Nanobody design against a ferritin-like domain-containing protein

A lysine, with its long hydrocarbon stem and charged tip, stands out on a helical face of the target, a ferritin-like domain-containing protein from Bacteroidota. The same face carries leucines, alanines and a valine among polar and charged residues. The binder is a 124-residue nanobody.

Target sequence: METKTKKEPVPQKEGTNAKTENKKKDVAENKTDSKAAKDNKTSQPAKPKTKNDKTGEEFREFFIDELKDILWAEKALLKALPKMRKAATGKELAALIDAHLSETENQISTVEQVFELMGEKPKTKKCDAMDGLLSETESIISDTKKGSAIRDAGLILAAQKVEHYEIATYGTLAAFAEAMQETKITKLLRSILRDEKKSDKTLTVLALESVNEDASQE

Starting binder sequence: QVQLQESGGGLVQPGGSLRLSCAASGFTSRLATMSWVRQAPGEGREWVSGINLVDGEIDYADSVKGRFTIARDNVKNTLYLLMDSLKSDDTAVYYCAKGFAVYDMRNIDKFDSWGQGTQVTVSS

In silico complex, binder last:
Amino acid sequence: METKTKKEPVPQKEGTNAKTENKKKDVAENKTDSKAAKDNKTSQPAKPKTKNDKTGEEFREFFIDELKDILWAEKALLKALPKMRKAATGKELAALIDAHLSETENQISTVEQVFELMGEKPKTKKCDAMDGLLSETESIISDTKKGSAIRDAGLILAAQKVEHYEIATYGTLAAFAEAMQETKITKLLRSILRDEKKSDKTLTVLALESVNEDASQE
Amino acid sequence: QVQLQESGGGLVQPGGSLRLSCAASGFTSRLATMSWVRQAPGEGREWVSGINLVDGEIDYADSVKGRFTIARDNVKNTLYLLMDSLKSDDTAVYYCAKGFAVYDMRNIDKFDSWGQGTQVTVSS
């Protein structure tokens, strides 16, 4: 009987809201202090200024550019996953890749929703990092034997590199969204981050319980 | 082959408590979820609670949250459901079930192994 009831799951929360707000906001104050106001002058009547609307605009644009990068990366990954699935030898790895394909479809939709919440059309920008990771994945497939556990070990290696790229990217983007006080966007990006961390942990368990040992015996 | 055997059911008065056990054998992989599912007379199956063995994530149906606690003894490979504050609505056959870790633990249709069930009756 001793169950380790860590006790009720922290019911709440997620509350996790313990943040010392505002401490960073002071910094985003004006990047371009460069007097936009002066530019608007003139005879030239200036109504109440709306220069304050430009606070944080460079950071917002940077965030949007990084969203374009990860959207490209997810779409490229989505196209590569069927090849990885077909290459997989073990049924458990194939099922994990199938689940990852479904997750990637959902993540593309979620990133597109983030664009819409920012008032932007979804667009892509080539992600050199993911392109390189997927190129390495192709090399693993071409350099290993069909049906081998060594191929599966290589596919897990490639998949975990992809997951860690995504963990880094979505963790950073969620933190950016929080700094911009975009609460809904932050929650969406953290949801993706949680799924990626779980996928990475699951791949590790599969590798350690069976695939690596099988590969080592080939 | 996977075998799941529930025990601990019985008759209890409203407000009472029971502990269900599910002895599991035939699998040692952590790539699994384990869940409790119940079926009241004349009703469909209702997922009650589960645990993902990869990361230890636990979840509960809203109807039992705060009253039931799921736990697992990894050494004995036994899943428990501690049921407190029982109500007549909790009367059902309770099943232990297992699924593959990548599937949502609430998706009963994806479970690949089931026990025979143990009856819980809450009646005054």

Every structure and binding effect described here is a computational prediction, and none is measured. Numbering runs sequentially along each chain and follows no antibody scheme.

At the start, the binder's CDR1 loop (Ser29, Arg30, Leu31) meets target Val205, Leu206 and Glu209. CDR2 (Val54, Glu57) meets target Lys198, Lys201 and Thr202, and CDR3 (Phe100, Val102) meets target Glu92, Ala95, Leu96 and Ala99. Each variant edits the best binder so far, called the incumbent.

1. Problem: Compared with the incumbent, does editing Leu31 to Tyr in CDR1 improve binding? Solution: No, predicted binding declines sharply, and Leu31 stays. The leucine rests against target Val205 and Leu206, whereas the tyrosine variant cannot be placed reliably. A larger ring with a polar tip probably fits this nonpolar patch poorly.

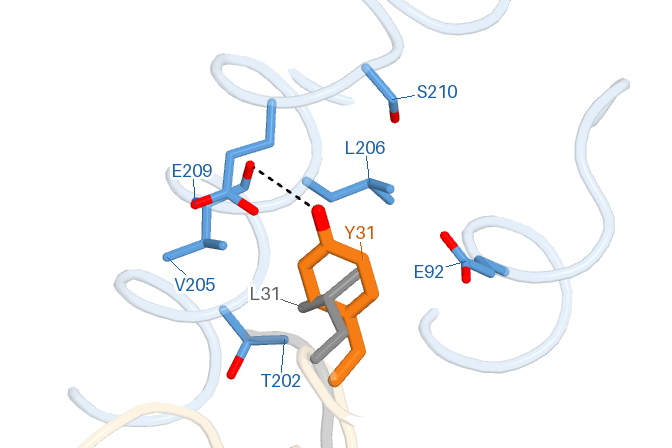
Leu31 to Tyr, with the old side chain gray, the new one orange and target residues, including Val205 and Leu206, blue. These views use one predicted model apiece and draw its polar contacts as dashes; the text goes by what most predictions agree on, which may be fewer bonds.

2. Problem: True or false: editing Val102 to Ala in CDR3 weakens binding. Solution: False, it is predicted to strengthen, and this variant becomes the incumbent. Valine touches target Leu96 and Ala99, while alanine keeps only Leu96, and the binder shifts position. The smaller side chain may let the loop settle more comfortably against the helix.

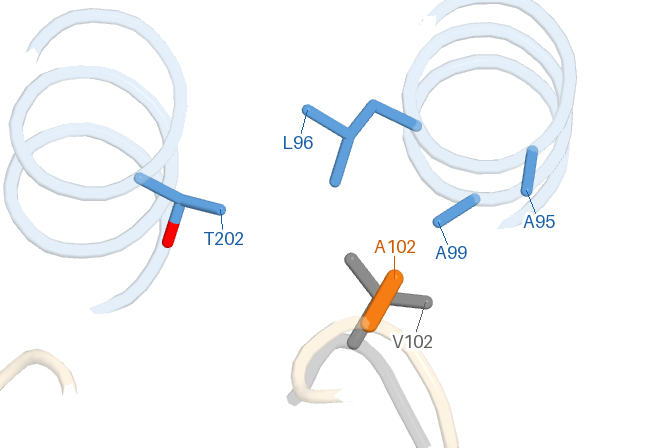
Val102 to Ala, beside target Ala95, Leu96 and Ala99.

3. Problem: Would the Asp109 to Gly variant, edited in CDR3, bind less well than the incumbent? Solution: No, it is expected to bind about as well. Neither residue has a lasting contact with the target, which may be why losing the charge matters little. The edit is not kept.

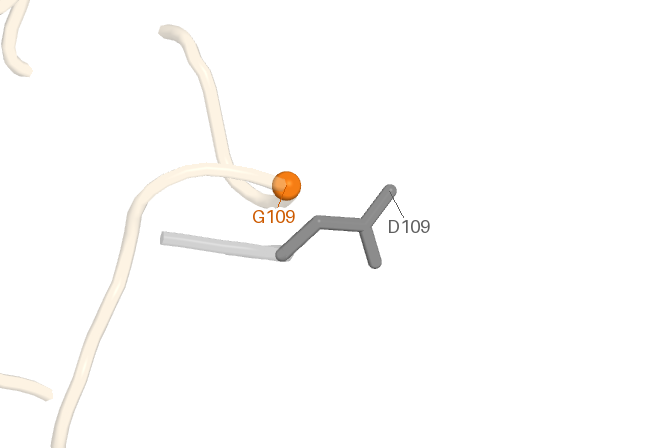
Asp109 to Gly, with no target residue close enough to draw.

4. Problem: What happens to affinity when Arg30 to Ser (CDR1), Asp55 to Leu (CDR2), and Phe100 to Ala and Asn107 to Asp (CDR3) are introduced together? Solution: Predicted affinity falls steeply, and the incumbent stands. Before the edits, Arg30 lies against target Val205 and its backbone hydrogen-bonds to Glu209, while Phe100 covers target Glu92, Ala95 and Leu96. Asp55 only grazes target Lys198 and Lys201, and Asn107 has no regular partner. The variant finds no dependable placement. Removing large interface side chains is a plausible cause, but no single edit can be blamed.

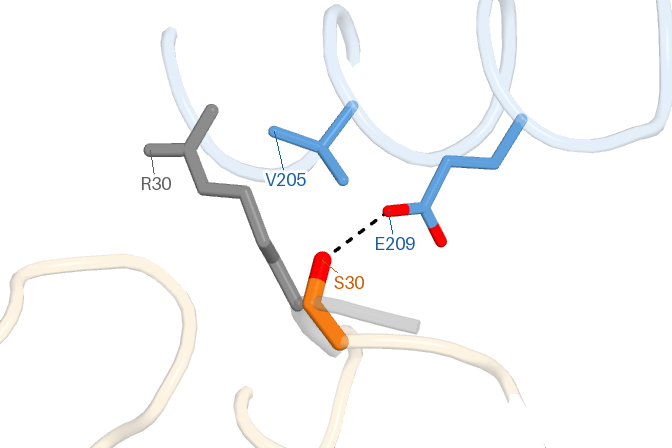
Arg30 to Ser, beside target Val205 and Glu209.

5. Problem: Does editing Met105 to Pro in CDR3 improve on the incumbent's binding? Solution: No, computed binding is on a par, so the incumbent is unchanged. Neither residue steadily engages the target, and the loop appears to tolerate proline's restricted backbone.

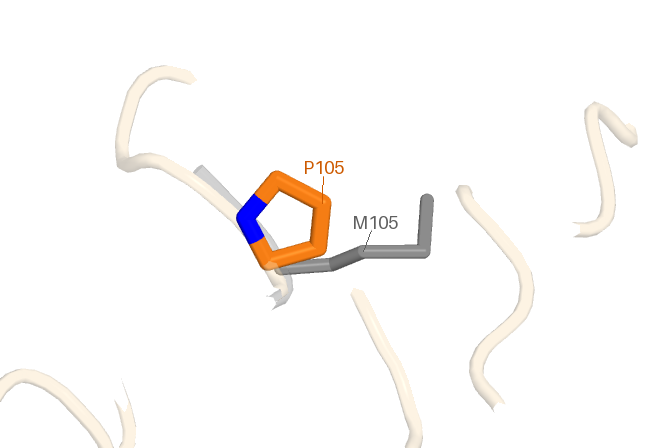
Met105 to Pro, with the old binder overlaid on the new pose and no target residue nearby.

6. Problem: True or false: editing Ile58 to Thr in CDR2 weakens binding. Solution: False; predicted binding barely moves, and Ile58 stays. The binder sits differently, but neither the nonpolar isoleucine nor the polar threonine holds a consistent contact with the target.

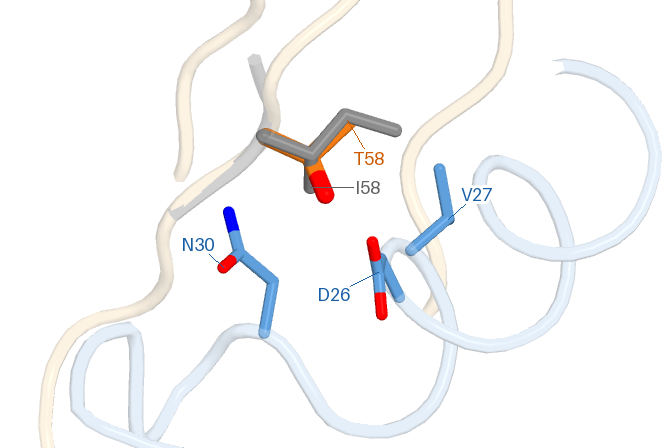
Ile58 to Thr, overlaid in the new pose, with target Asp26, Val27 and Asn30.

7. Problem: Would the Ser29 to Tyr variant, edited in CDR1, bind less well than the incumbent? Solution: Yes, far less well by prediction, so the edit is dropped. Serine hydrogen-bonds to target Glu209, and with tyrosine no convincing arrangement emerges. Tyrosine also has a hydroxyl, but its bulky ring probably carries it too far out to do the same job.

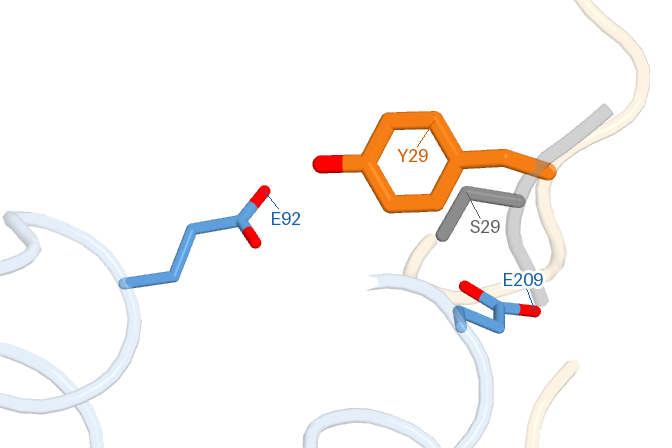
Ser29 to Tyr, laid onto the earlier pose, with target Glu92 and Glu209.

8. Problem: What happens to affinity when Asn52 to Trp in CDR2 is combined with Met105 to Pro, Ile108 to Leu and Phe111 to Ile in CDR3? Solution: Predicted affinity rises, and all four edits pass into the new incumbent. Asn52 only brushes target Lys198, whereas tryptophan packs against it. A broad aromatic ring generally suits both the stem and the charge of a lysine. The edited CDR3 positions have no stable target contact before or after, and Pro105 alone makes little difference. Trp52 is thus a plausible contributor, though the gain belongs to the set.

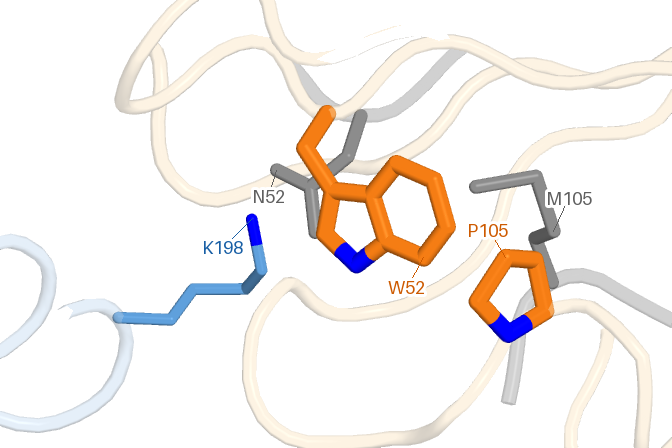
Asn52 to Trp and Met105 to Pro, with target Lys198.

9. Problem: Measured against the incumbent's prediction, does editing Ala101 to Val in CDR3 improve binding? Solution: Yes, modelled binding improves, and Val101 is carried forward. Alanine scarcely reaches target Thr202, while valine sits against it. The added methyl groups probably fill space beside the threonine, which has a nonpolar methyl of its own.

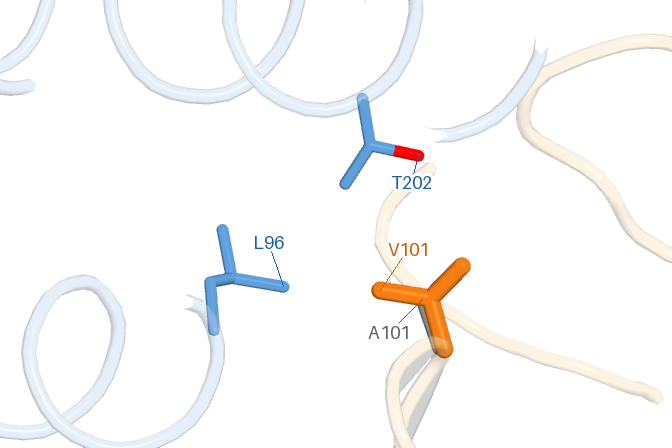
Ala101 to Val, overlaid in the new pose, with target Leu96 and Thr202.

10. Problem: True or false: combining Arg30 to Lys (CDR1), Val54 to Gly and Glu57 to Asp (CDR2), and Val101 to Asn (CDR3) weakens binding. Solution: True, it is predicted to become much weaker, and none of the edits is kept. In the incumbent, Arg30 meets target Val205 and Glu209, and Val54 nestles against target Lys201, Thr202 and Val205. Glu57 forms salt bridges with target Arg194 and Lys198, and Val101 touches target Thr202. The variant's placement is too uncertain to assign contacts. Its charges are preserved, so lost reach and nonpolar surface may be responsible, but the edits cannot be separated.

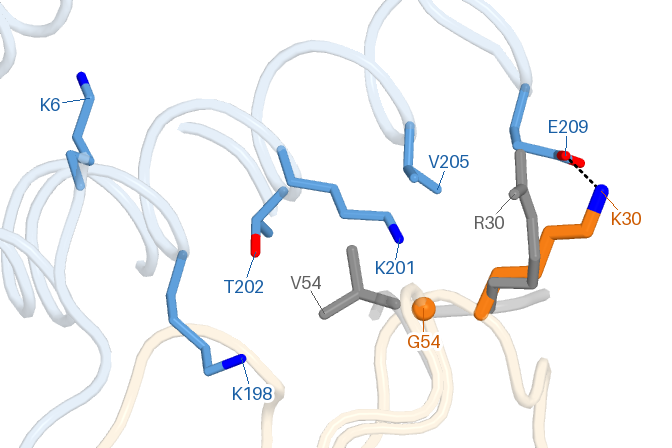
Arg30 to Lys and Val54 to Gly, with target Lys201, Thr202, Val205 and Glu209.

11. Problem: Would the Lys110 to Arg variant, edited in CDR3, bind less well than the incumbent? Solution: No, it is predicted to bind about as well, and Lys110 remains. One positive side chain replaces another, and neither keeps hold of the target.

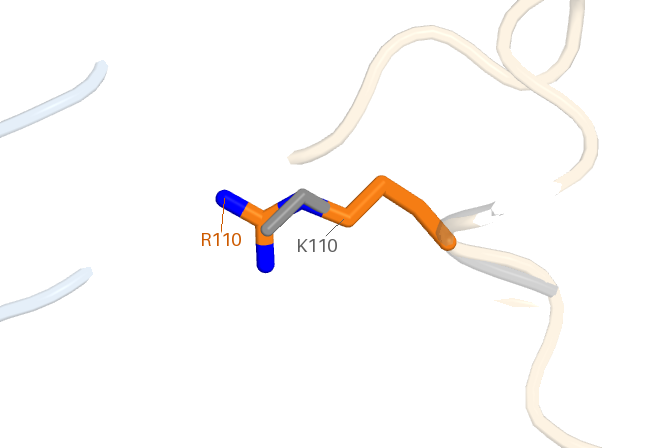
Lys110 to Arg, overlaid in the new pose, with no target residue in range.

12. Problem: What happens to affinity when Phe100 to Met is introduced in CDR3? Solution: Computed affinity falls a long way, so Phe100 is retained. The ring spans target Glu92, Ala95 and Leu96, but methionine reaches only Glu92, and binder Val101 also leaves target Thr202. A flexible chain apparently cannot replace the flat ring, which may also brace its neighbor in the loop.

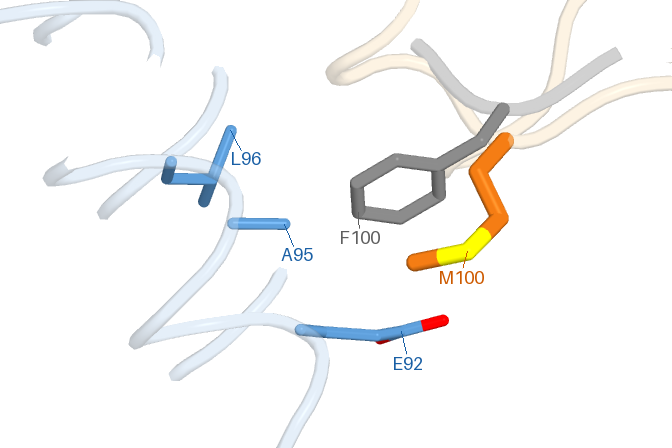
Phe100 to Met, beside target Glu92, Ala95 and Leu96.

13. Problem: Compared with the incumbent, does editing Val54 to His in CDR2 improve binding? Solution: No, predicted binding declines greatly, and Val54 stays. Histidine still touches target Lys201 and Thr202, and even hydrogen-bonds to Thr202, but it loses Val205. The binder moves, and its Val101 parts from target Thr202. The new bond seems not to repay the lost nonpolar packing.

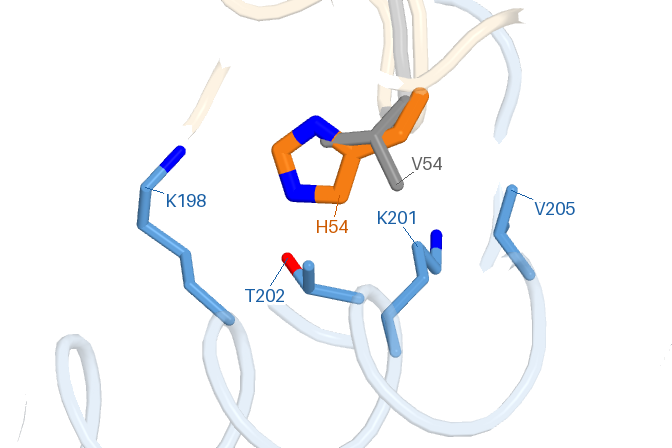
Val54 to His, overlaid in the new pose, with target Lys201, Thr202 and Val205.

14. Problem: True or false: combining Arg30 to Ser (CDR1), Trp52 to Asn and Leu53 to Val (CDR2), and Val101 to Ala (CDR3) weakens binding. Solution: True, modelled binding becomes far weaker, and the incumbent holds. Ser30 keeps the backbone hydrogen bond to target Glu209 and adds a side-chain bond, but gives up Val205. Asn52 hardly meets target Lys198, Ala101 loses target Thr202, and position 53 has no steady contact either way. As the binder shifts, its Val54 leaves target Thr202 and Val205, and its Asp55 loses a salt bridge that the incumbent makes with target Lys198. Undoing earlier retained edits probably contributes, though each edit's share is unknown.

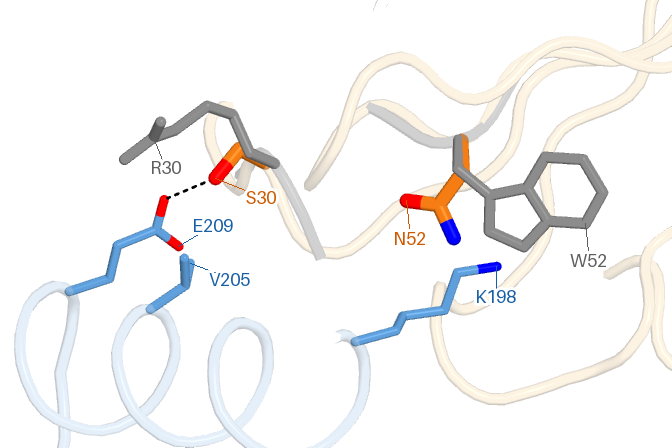
Arg30 to Ser and Trp52 to Asn, overlaid in the new pose, with target Lys198, Val205 and Glu209.

15. Problem: Would the Val54 to Thr variant, edited in CDR2, bind less well than the incumbent? Solution: Yes, it is expected to bind less well and is set aside. Threonine keeps target Thr202 but loses Lys201 and Val205. It has nearly the shape of valine, with a hydroxyl in place of a methyl, which suggests that this position needs nonpolar character as well as compact size.

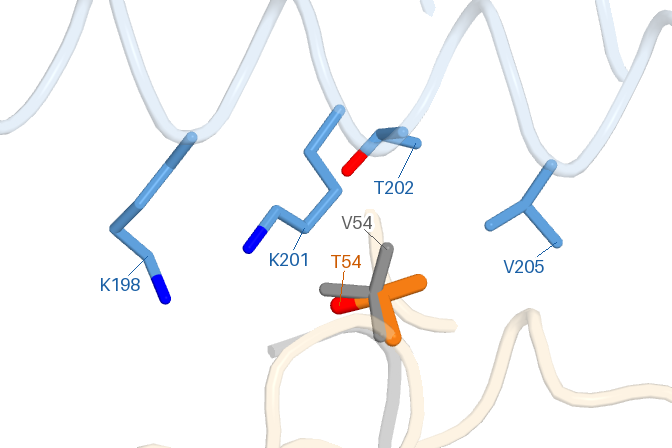
Val54 to Thr, beside target Lys201, Thr202 and Val205.

16. Problem: What happens to affinity when Leu31 to Ser is introduced in CDR1? Solution: Predicted affinity falls heavily, and Leu31 is kept. Leucine's packing against target Val205 and Leu206 gives way to a glancing touch on Thr202 and Val205. The binder repositions, and its Val54 loses target Val205. Since tyrosine also fares badly here, the patch seems to prefer a medium-sized hydrophobic side chain.

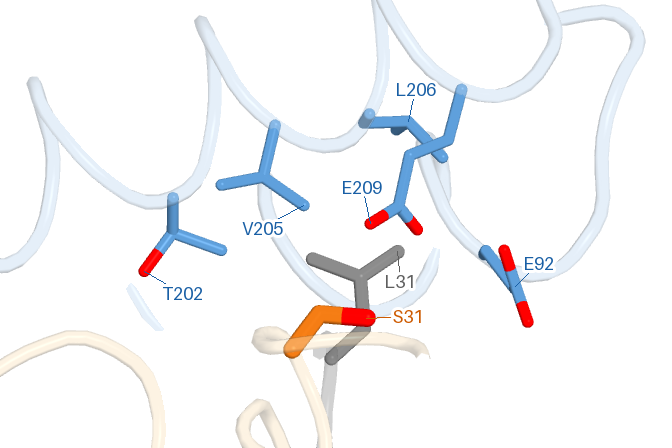
Leu31 to Ser, beside target Thr202, Val205 and Leu206.

17. Problem: Does editing Ser29 to Met in CDR1 improve on the incumbent's binding? Solution: No, computed binding declines, and Ser29 stays. Methionine loses serine's hydrogen bond to target Glu209 and finds no lasting partner. In the altered pose, binder Arg30 loses its backbone bond to that glutamate, while binder Thr28 comes to rest against it. Binder Val54 trades target Val205 for Lys198. Together with the tyrosine result, this points to a small hydrogen-bond donor at position 29.

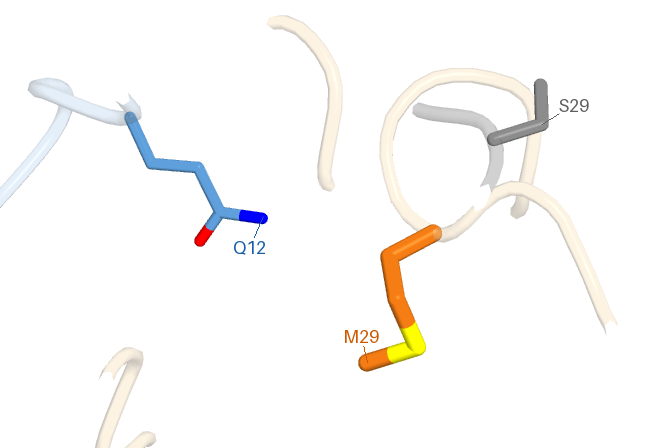
Ser29 to Met, overlaid in the new pose, with target Gln12.

The best design overall is variant 9, which carries Asn52 to Trp, Ala101 to Val, Val102 to Ala, Met105 to Pro, Ile108 to Leu and Phe111 to Ile. It is predicted to bind far better than the starting design, and its interface is modelled with moderate confidence.

Final binder sequence: QVQLQESGGGLVQPGGSLRLSCAASGFTSRLATMSWVRQAPGEGREWVSGIWLVDGEIDYADSVKGRFTIARDNVKNTLYLLMDSLKSDDTAVYYCAKGFVAYDPRNLDKIDSWGQGTQVTVSS

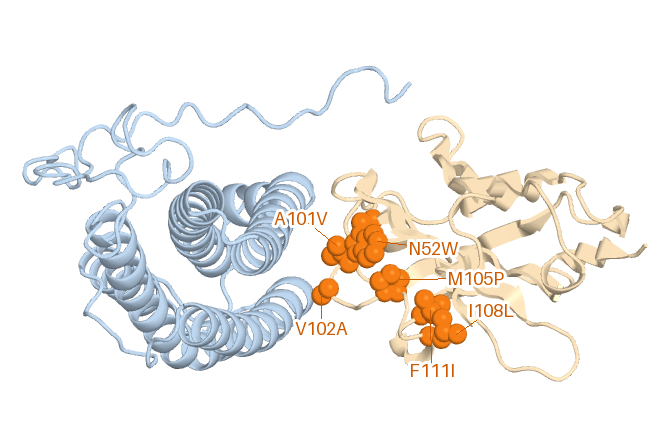
The whole final complex, with the target pale blue, the binder pale orange and side chains that differ from the start as orange spheres.

For this target, the predictions favor closely fitted nonpolar side chains bordered by polar contacts. In CDR1, they favor a small donor, Ser29, for target Glu209, and a medium aliphatic residue, Leu31, for target Val205 and Leu206. Binder Arg30 also meets Val205 and Glu209, though it is never edited alone.

In CDR2, they favor compact, nonpolar Val54 against target Lys201, Thr202 and Val205. The preferred design surrounds target Lys198 with the binder's aromatic Trp52 and acidic Asp55 and Glu57, with Glu57 also reaching target Arg194, although support for these choices comes only from combined edits. In CDR3, the predictions favor aromatic Phe100 across target Glu92, Ala95 and Leu96, branched Val101 on target Thr202, and small Ala102 beside target Leu96.

They weigh against bulk at binder position 29, a large ring or small polar residue at 31, polar replacements at 54 and a flexible chain at 100. A hydrogen bond gained at the expense of packing appears to be a poor trade, and the single edits at positions without steady target contact (58, 105, 109 and 110) leave predicted binding about where it is.